The target was the HTH cro/C1-type domain-containing protein from Paucilactobacillus.

Target sequence: MKLIFDATQLNQLFGKELQNKRKLHRLSTHELSAQLQKHYDISVSAMTISRVERGSVVSSDKLFAIARFLDINLNEFINYLPSADEKLK

Starting nanobody, numbered sequentially along the chain: QVQLQESGGGLVQPGGSLRLSCAASGRISSTDLMSWFRQAPGKEREFVAVALSSGRLTFYADSVQGRFTVSRDDAKNTVYLQMNSLKPEDTAVYYCAIRKKLSRYSAYYYWGQGTQVTVSS

Here is the predicted structure of the unmutated complex.
Amino acid sequence: MKLIFDATQLNQLFGKELQNKRKLHRLSTHELSAQLQKHYDISVSAMTISRVERGSVVSSDKLFAIARFLDINLNEFINYLPSADEKLK
Amino acid sequence: QVQLQESGGGLVQPGGSLRLSCAASGRISSTDLMSWFRQAPGKEREFVAVALSSGRLTFYADSVQGRFTVSRDDAKNTVYLQMNSLKPEDTAVYYCAIRKKLSRYSAYYYWGQGTQVTVSS
């Protein structure tokens, strides 16, 4: 039986937070891509950003750059991950 | 600990709307997950919606996406489920649940007693 959500849904949740924070900073996906390259020398295309916003996976270096630039609280997302003992009663 | 009480269920025609409420006793933190599940007769309990980060983030089961809206009011220790465009397939007992972190390895779920939603013409 599925708990609140699985790892796939966790990726979708991160994508939603990414989009919320990007829009809060008033950045297009192209502008965010440029900022990540400028500040961290990390290449993340606008297309990749769009796919991540829809729940696609991304390499950890890109994840850290996005989270650092947008001030996304990764500890919050770690806490969302269910453990094996979180079964429905 | 935490006690949960759902309300707002009832009988409604297809296409209609209902708003469920879940009042929590005890302390609710912004890091707690406040969610809705449902169980139709003869079926397993299934996830419906969750409100995260004091409601800033929400997530829905595919079957309800676009029709249901979850929200929370942490000052009132309450979570809501606005159900629009209801279908007979939405007929179920709806349960409020709250997930509290116990440690870095475990969490605990508190469950309400449920409220019946029946969608029938």
């Amino acid at each position: 039986m599925k708990l609140i959500f699985d790892a796939t849904q966790l990726n979708q949740l991160f994508g939603k937070e990414l989009q919320n924070k990007r829009k809060l900073h008033r950045l297009s996906t192209h502008e965010l891509s440029a900022q990540l390259q400028k500040h961290y020398d990390i290449s993340v295309s606008a297309m990749t950003i769009s796919r991540v916003e829809r729940g696609s996976v991304v390499s950890s270096d890109k994840l850290f750059a996005i989270a650092r630039f947008l001030d996304i609280n990764l500890n919050e997302f770690i806490n969302y991950l269910p453990s094996a003992d979180e079964k429905l009663k | 600990q935490v006690q949960l009480q759902e309300s707002g269920g009832g009988l409604v025609q297809p296409g209609g709307s209902l708003r469920l409420s879940c009042a929590a006793s005890g302390r609710i933190s912004s890091t707690d997950l406040m969610s809705w599940f449902r169980q139709a007769p003869g079926k397993e309990r299934e996830f419906v919606a969750v409100a995260l980060s004091s409601g800033r983030l929400t997530f829905y089961a595919d079957s309800v996406q676009g029709r249901f809206t979850v929200s929370r009011d942490d000052a009132k220790n309450t979570v809501y489920l606005q159900m629009n465009s209801l279908k007979p397939e939405d007929t179920a007992v709806y349960y409020c649940a709250i997930r509290k972190k116990l440690s870095r390895y475990s969490a605990y779920y508190y469950w309400g007693q449920g409220t019946q939603v029946t969608v029938s013409s």

All structures and binding outcomes here were computed, not measured.

## Variant 1: L33F+L57H

The binder's Leu33, in CDR1, packed against the target's Phe5 and Tyr80, while its Leu57, in CDR2, lay against the target's Leu13 and Lys16. Replacing both was predicted to be detrimental to binding. No reliable pose emerged. Rigid rings may have fitted poorly where leucines had sat, but either edit could have been responsible.

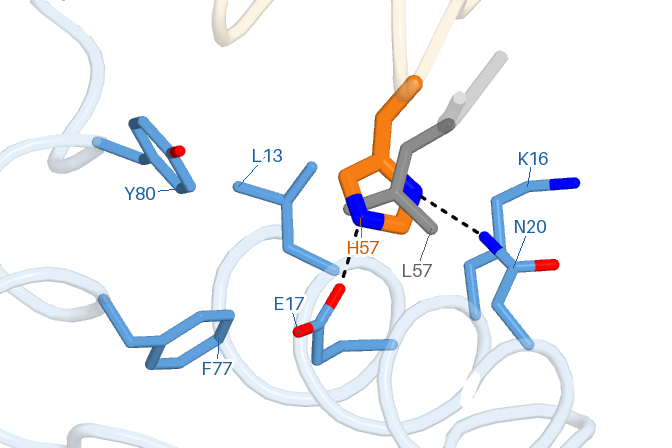
L57H near the target's Leu13, Lys16 and Tyr80, with the old side chain gray, the new one orange and target residues blue. These views use one predicted model apiece and draw its polar contacts as dashes; some don't hold up in repeat predictions, and the text doesn't count them.

## Variant 2: T31S

The binder's Thr31, in CDR1, had no consistent contact with the target. With serine there, predicted binding held steady. Ser31 also stayed clear of the target, so the missing methyl group probably had little to contribute.

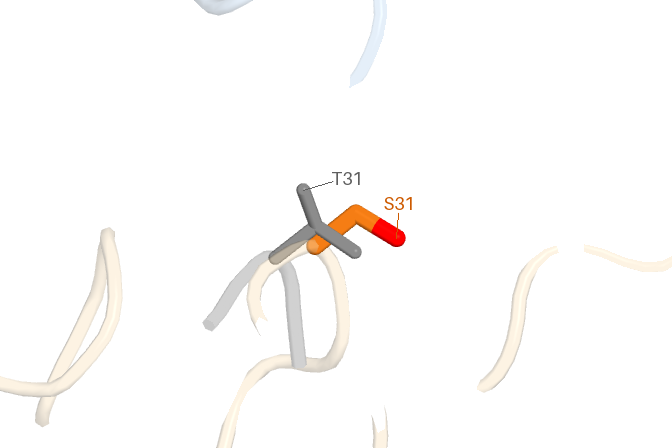
T31S, with no target residue close enough to be drawn.

## Variant 3: S35R+L57I

The binder's Ser35, in CDR1, grazed the target's Ile4, and its Leu57 rested on the target's Leu13 and Lys16. The predicted outcome of this pair was a loss of affinity, and the complex could not be modelled with confidence. A charged arginine beside hydrophobic Ile4 was a plausible cause, as was isoleucine's different branching.

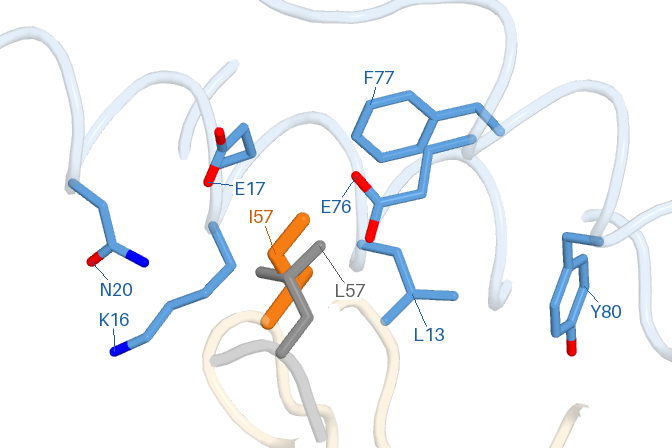
L57I near the target's Leu13, Lys16 and Tyr80.

## Variant 4: Y108E

The binder's Tyr108, in CDR3, packed against the target's Lys89. Glutamate there was predicted to be neutral for binding. It only brushed the target's Lys87, while the binder's Ser106 gained a backbone hydrogen bond to the target's Ser83. Placing an acid near lysines had not produced a salt bridge.

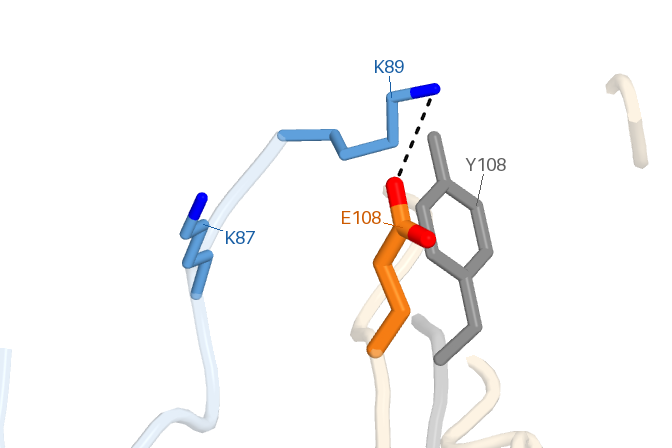
Y108E with the target's Lys87 and Lys89.

## Variant 5: S106E

The binder's Ser106, in CDR3, lightly touched the target's Ser83 and Asp85. With glutamate, modelled binding stayed level. Glu106 found no lasting partner, although the binder's Tyr109 picked up packing against the target's Leu3. Serine's faint contacts appeared dispensable.

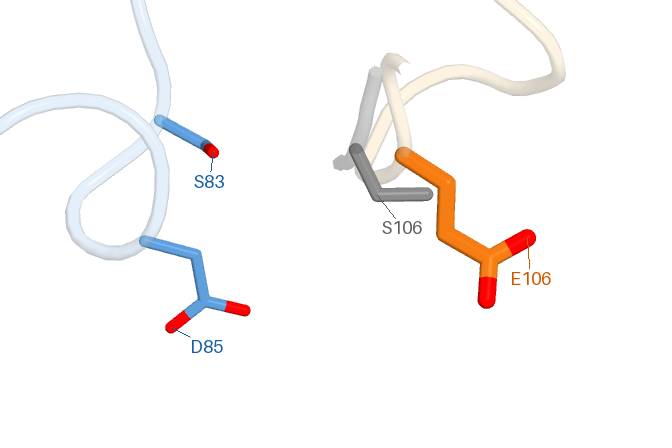
S106E with the target's Ser83 and Asp85.

## Variant 6: S53N+S106D

The binder's Ser53, in CDR2, hydrogen-bonded to the target's Glu76 and Tyr80, and its Ser106 skimmed the target's Ser83 and Asp85. The prediction was essentially no change in affinity.

Asn53 kept only slight contacts, and the binder's Arg56 lost its salt bridges to the target's Glu17 and Glu76. Asp106 formed one with the target's Lys89. Either the changes cancelled or these polar contacts mattered little. The starting nanobody remained the best design so far.

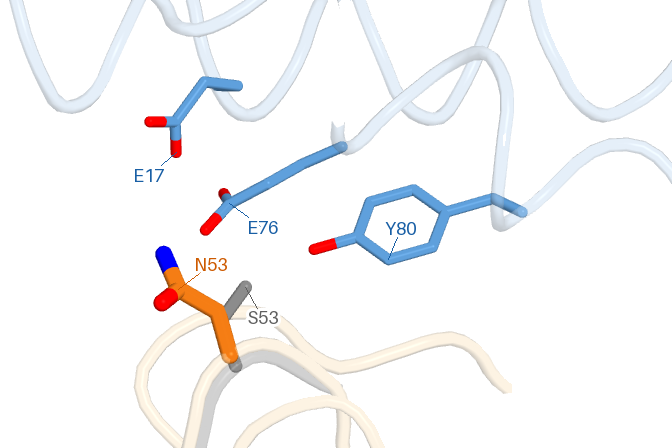
S53N with the target's Glu17, Glu76 and Tyr80.

## Variant 7: S35F+Y109V

The binder's Ser35 just reached the target's Ile4. Its Tyr109, in CDR3, packed against the target's Ile4 and Glu86 and hydrogen-bonded to the latter. Together, the edits were predicted to benefit binding, and both were carried forward.

Phe35 packed against the target's Ile4 and Phe5. Val109 kept the Ile4 contact without the hydrogen bond, and the binder's framework Phe47 lost its packing on Ile4. Enlarging one side chain while shrinking another may have made a better hydrophobic pocket for Ile4.

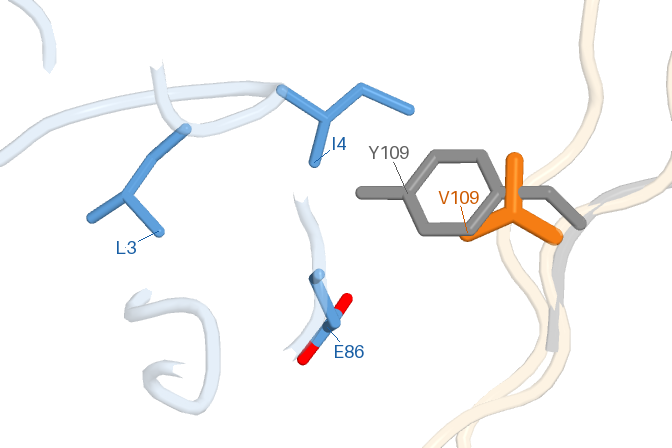
Y109V with the target's Leu3, Ile4 and Glu86.

## Variant 8: A107S+V109Y

In the binder's CDR3, Ala107 grazed the target's Glu86 and Val109 packed against the target's Ile4. With serine added and tyrosine restored, predicted binding deteriorated relative to the best design so far.

Both new residues hydrogen-bonded to Glu86. However, Ile4 lost its packing with the binder's positions 35 and 109, regaining Phe47 instead. Tyrosine may have crowded Phe35, suggesting that enclosing Ile4 was worth more than the added hydrogen bonds.

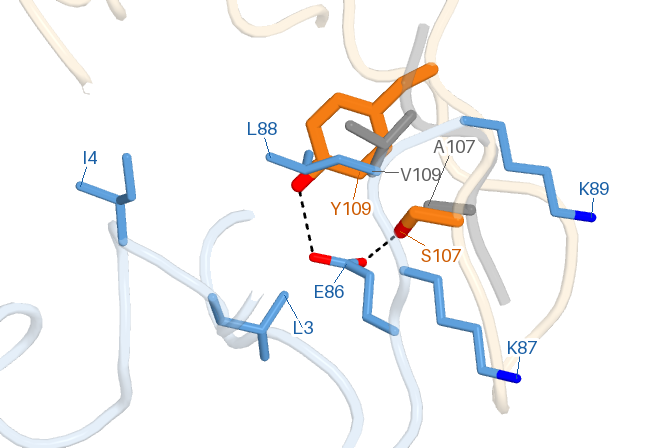
A107S+V109Y near the target's Ile4, Glu86 and Lys87.

## Variant 9: L33W+S53D

The binder's Leu33 lay against the target's Tyr80, and its Ser53 hydrogen-bonded to the target's Glu76. The predicted outcome was a large loss of affinity, with no dependable pose. Tryptophan may have been too bulky, like phenylalanine at this position earlier. Aspartate may also have repelled Glu76, since uncharged asparagine had been tolerated.

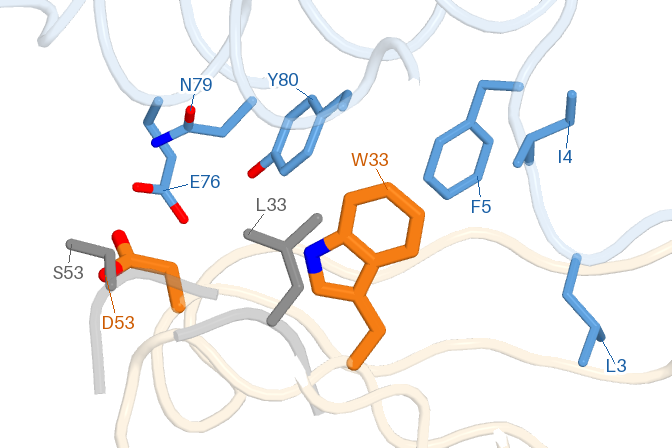
L33W+S53D near the target's Phe5, Glu76 and Tyr80.

## Variant 10: F35G+R99M

The binder's Phe35 packed against the target's Ile4 and Phe5. Its Arg99, in CDR3, hydrogen-bonded to the target's backbone at Asn79 and Leu81 and formed a salt bridge with Glu86. These edits were predicted to be strongly detrimental.

No convincing complex was found. Glycine offered no side chain for packing, and methionine lacked arginine's charge and hydrogen-bond donors. Either loss might have been enough.

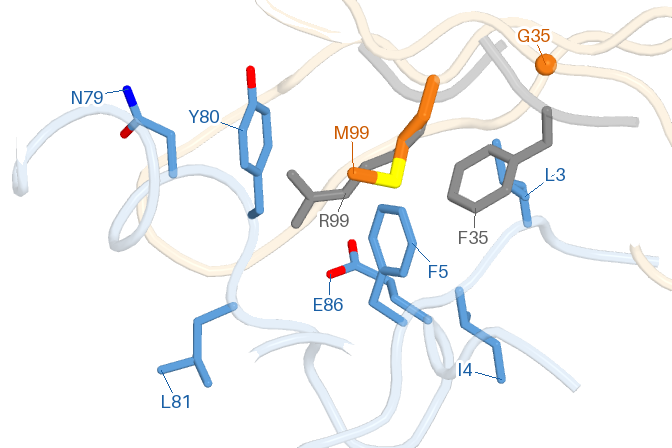
F35G+R99M near the target's Ile4, Phe5, Asn79, Leu81 and Glu86.

## Variant 11: R56Q+K101R

The binder's Arg56, in CDR2, formed salt bridges with the target's Glu17 and Glu76. Its Lys101, in CDR3, packed against and hydrogen-bonded to the target's Asn79. Predicted binding improved greatly, and this variant became the best design so far.

Gln56 only brushed the target's Glu76 and Tyr80, while Arg101 hydrogen-bonded to the target's Leu81 backbone. Neighbouring contacts rearranged: the binder's Thr31 now packed on the target's Asn79 and its Val50 on Tyr80. Its Leu52 traded the target's Leu13 for Glu76, and its Ser53 lost the bond to Glu76. Arginine's reach may have anchored CDR3, or giving up the salt bridges may have let CDR2 settle better. The two effects were not separated.

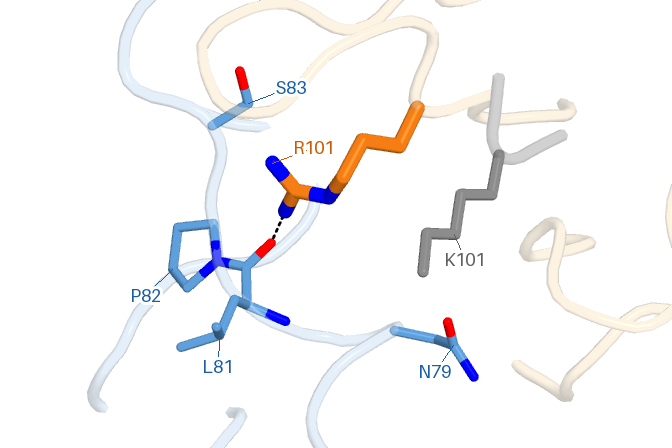
K101R with the target's Asn79, Leu81, Pro82 and Ser83.

## Variant 12: L52N

The binder's Leu52, in CDR2, packed against the target's Glu76, Asn79 and Tyr80, with a backbone hydrogen bond to Tyr80. The prediction for asparagine was a gain of affinity, and the edit was kept.

Asn52 preserved the Tyr80 interactions and added a hydrogen bond to Glu76. The binder's Ser30 and Leu33 also gained contacts with the target's Asn79. An amide probably suited the neighbouring carboxylate better than leucine's hydrocarbon had.

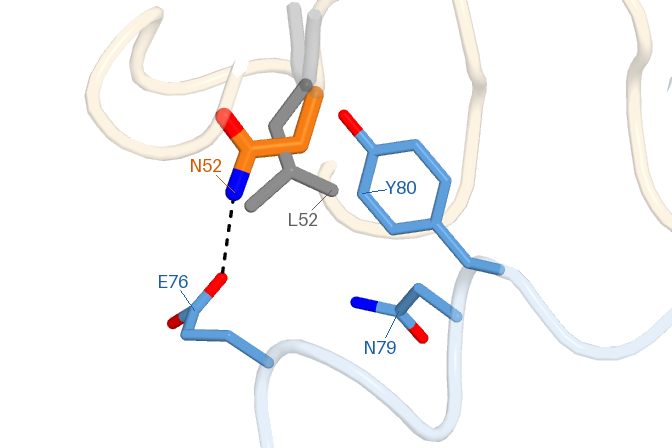
L52N with the target's Glu76, Asn79 and Tyr80.

## Variant 13: S106R+A107S

The binder's Ser106 now packed against the target's Asp85, and its Ala107 paired backbone to backbone with the target's Asp85 and Lys87. The edits were predicted to be neutral.

Arg106 hardly engaged Asp85 despite its opposite charge. Ser107 hydrogen-bonded to the target's Glu86, and the binder's Arg99 regained a salt bridge there, but CDR1 lost its contacts with the target's Asn79. Gains and losses may have balanced.

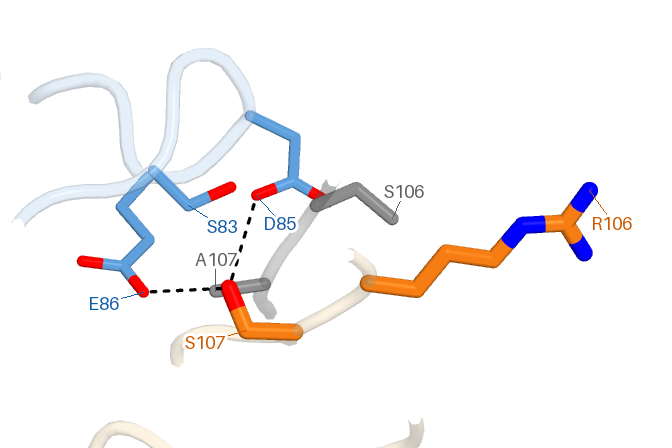
S106R+A107S with the target's Ser83, Asp85 and Glu86.

## Variant 14: L57E+Y108S

By this stage the binder's Leu57 nestled among the target's Leu13, Glu17, Glu76, Phe77 and Tyr80. Its Tyr108 lay against the target's Lys87 and Lys89. Modelled binding deteriorated sharply against the best design so far.

The pose shifted, leaving Glu57 on Tyr80 alone and Ser108 without a stable contact. An acid in a hydrophobic pocket rimmed by glutamates was the likelier cause, since losing Tyr108 had been tolerated in the starting design.

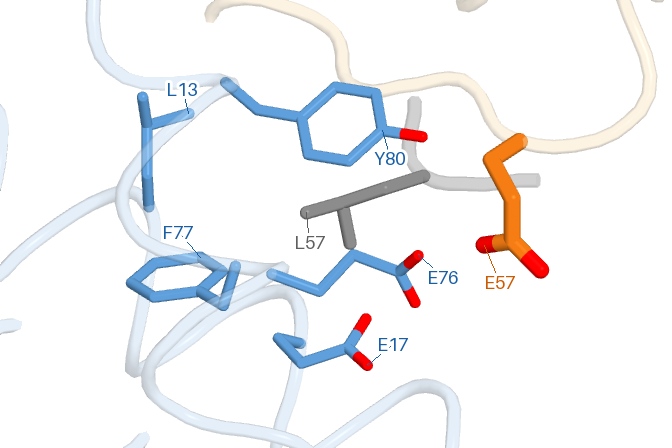
L57E with the target's Leu13, Glu17, Glu76, Phe77 and Tyr80.

## Variant 15: T31S+Y108E

The binder's Thr31 packed against the target's Asn79, and its Tyr108 against the target's Lys87 and Lys89. The predicted outcome was no appreciable change in affinity.

Ser31 only grazed Asn79, and Glu108 found no steady partner. CDR3 lost hydrogen bonds to the target's Ser83 and Asp85, perhaps offset by a new salt bridge between the binder's framework Glu44 and the target's Lys2. Neither original side chain seemed essential.

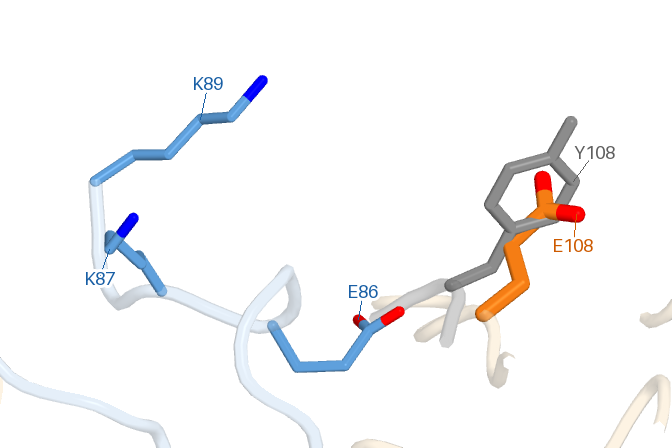
Y108E with the target's Glu86, Lys87 and Lys89.

## Variant 16: A107S

The binder's Ala107 made main-chain hydrogen bonds with the target's Asp85 and Lys87. Serine alone was predicted to be neutral for binding. It hydrogen-bonded to the target's Ser83 instead, while a few contacts elsewhere came and went. This tolerance suggested that V109Y had caused the loss in variant 8, although the background differed.

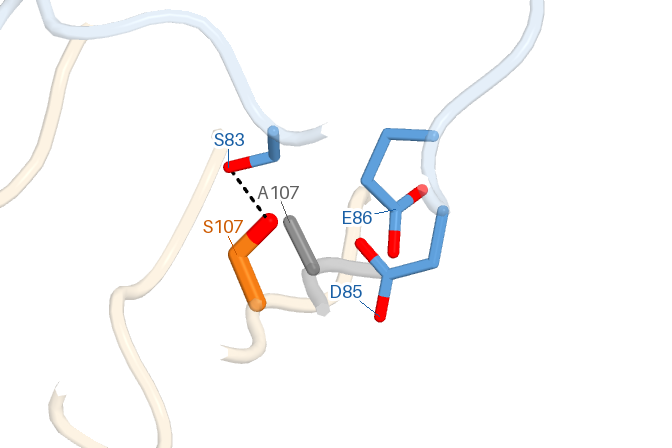
A107S with the target's Ser83, Asp85 and Glu86.

## What the predictions favor

The best design overall was variant 12, carrying S35F+L52N+R56Q+K101R+Y109V. It had a confidently modelled interface and was predicted to bind far better than the start.

Final sequence: QVQLQESGGGLVQPGGSLRLSCAASGRISSTDLMFWFRQAPGKEREFVAVANSSGQLTFYADSVQGRFTVSRDDAKNTVYLQMNSLKPEDTAVYYCAIRKRLSRYSAYVYWGQGTQVTVSS

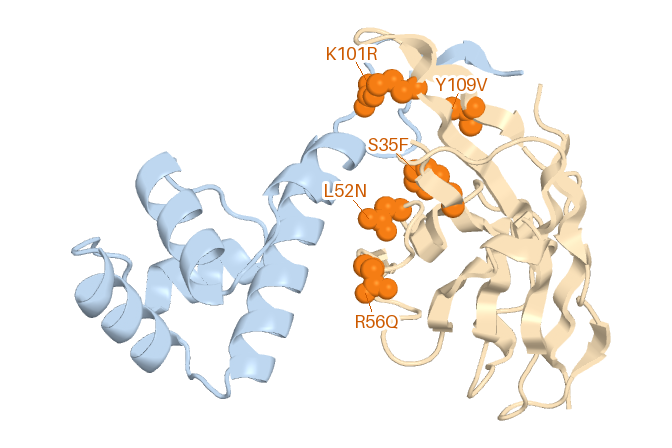
The final complex, with the target pale blue, the binder pale orange and side chains that differ from the start as orange spheres.

The predictions favored hydrophobic packing around the target's Ile4 and Phe5, with the binder's Phe35 paired with a compact Val109 and supported by framework Phe37 and Trp111. Around the target's Tyr80, they favored keeping leucine at binder positions 33 and 57. Every replacement of either leucine accompanied a predicted loss, though always alongside another edit.

Polar target groups were best met by hydrogen-bond donors: the binder's Asn52 for Glu76, and its Arg99 and Arg101 for the backbone at Asn79 and Leu81. CDR3 also paired with the target's strand from Asp85 to Lys89 through its main chain, which may explain why binder positions 106 to 108 tolerated substitutions.

The predictions argued against large rings at binder position 33, acids at 53 or 57, arginine or glycine at 35, tyrosine at 109 alongside Phe35, and removing Arg99, all on evidence from paired edits. Extra salt bridges brought no net predicted gain, whereas close packing and well-placed hydrogen bonds went with the best predicted binding.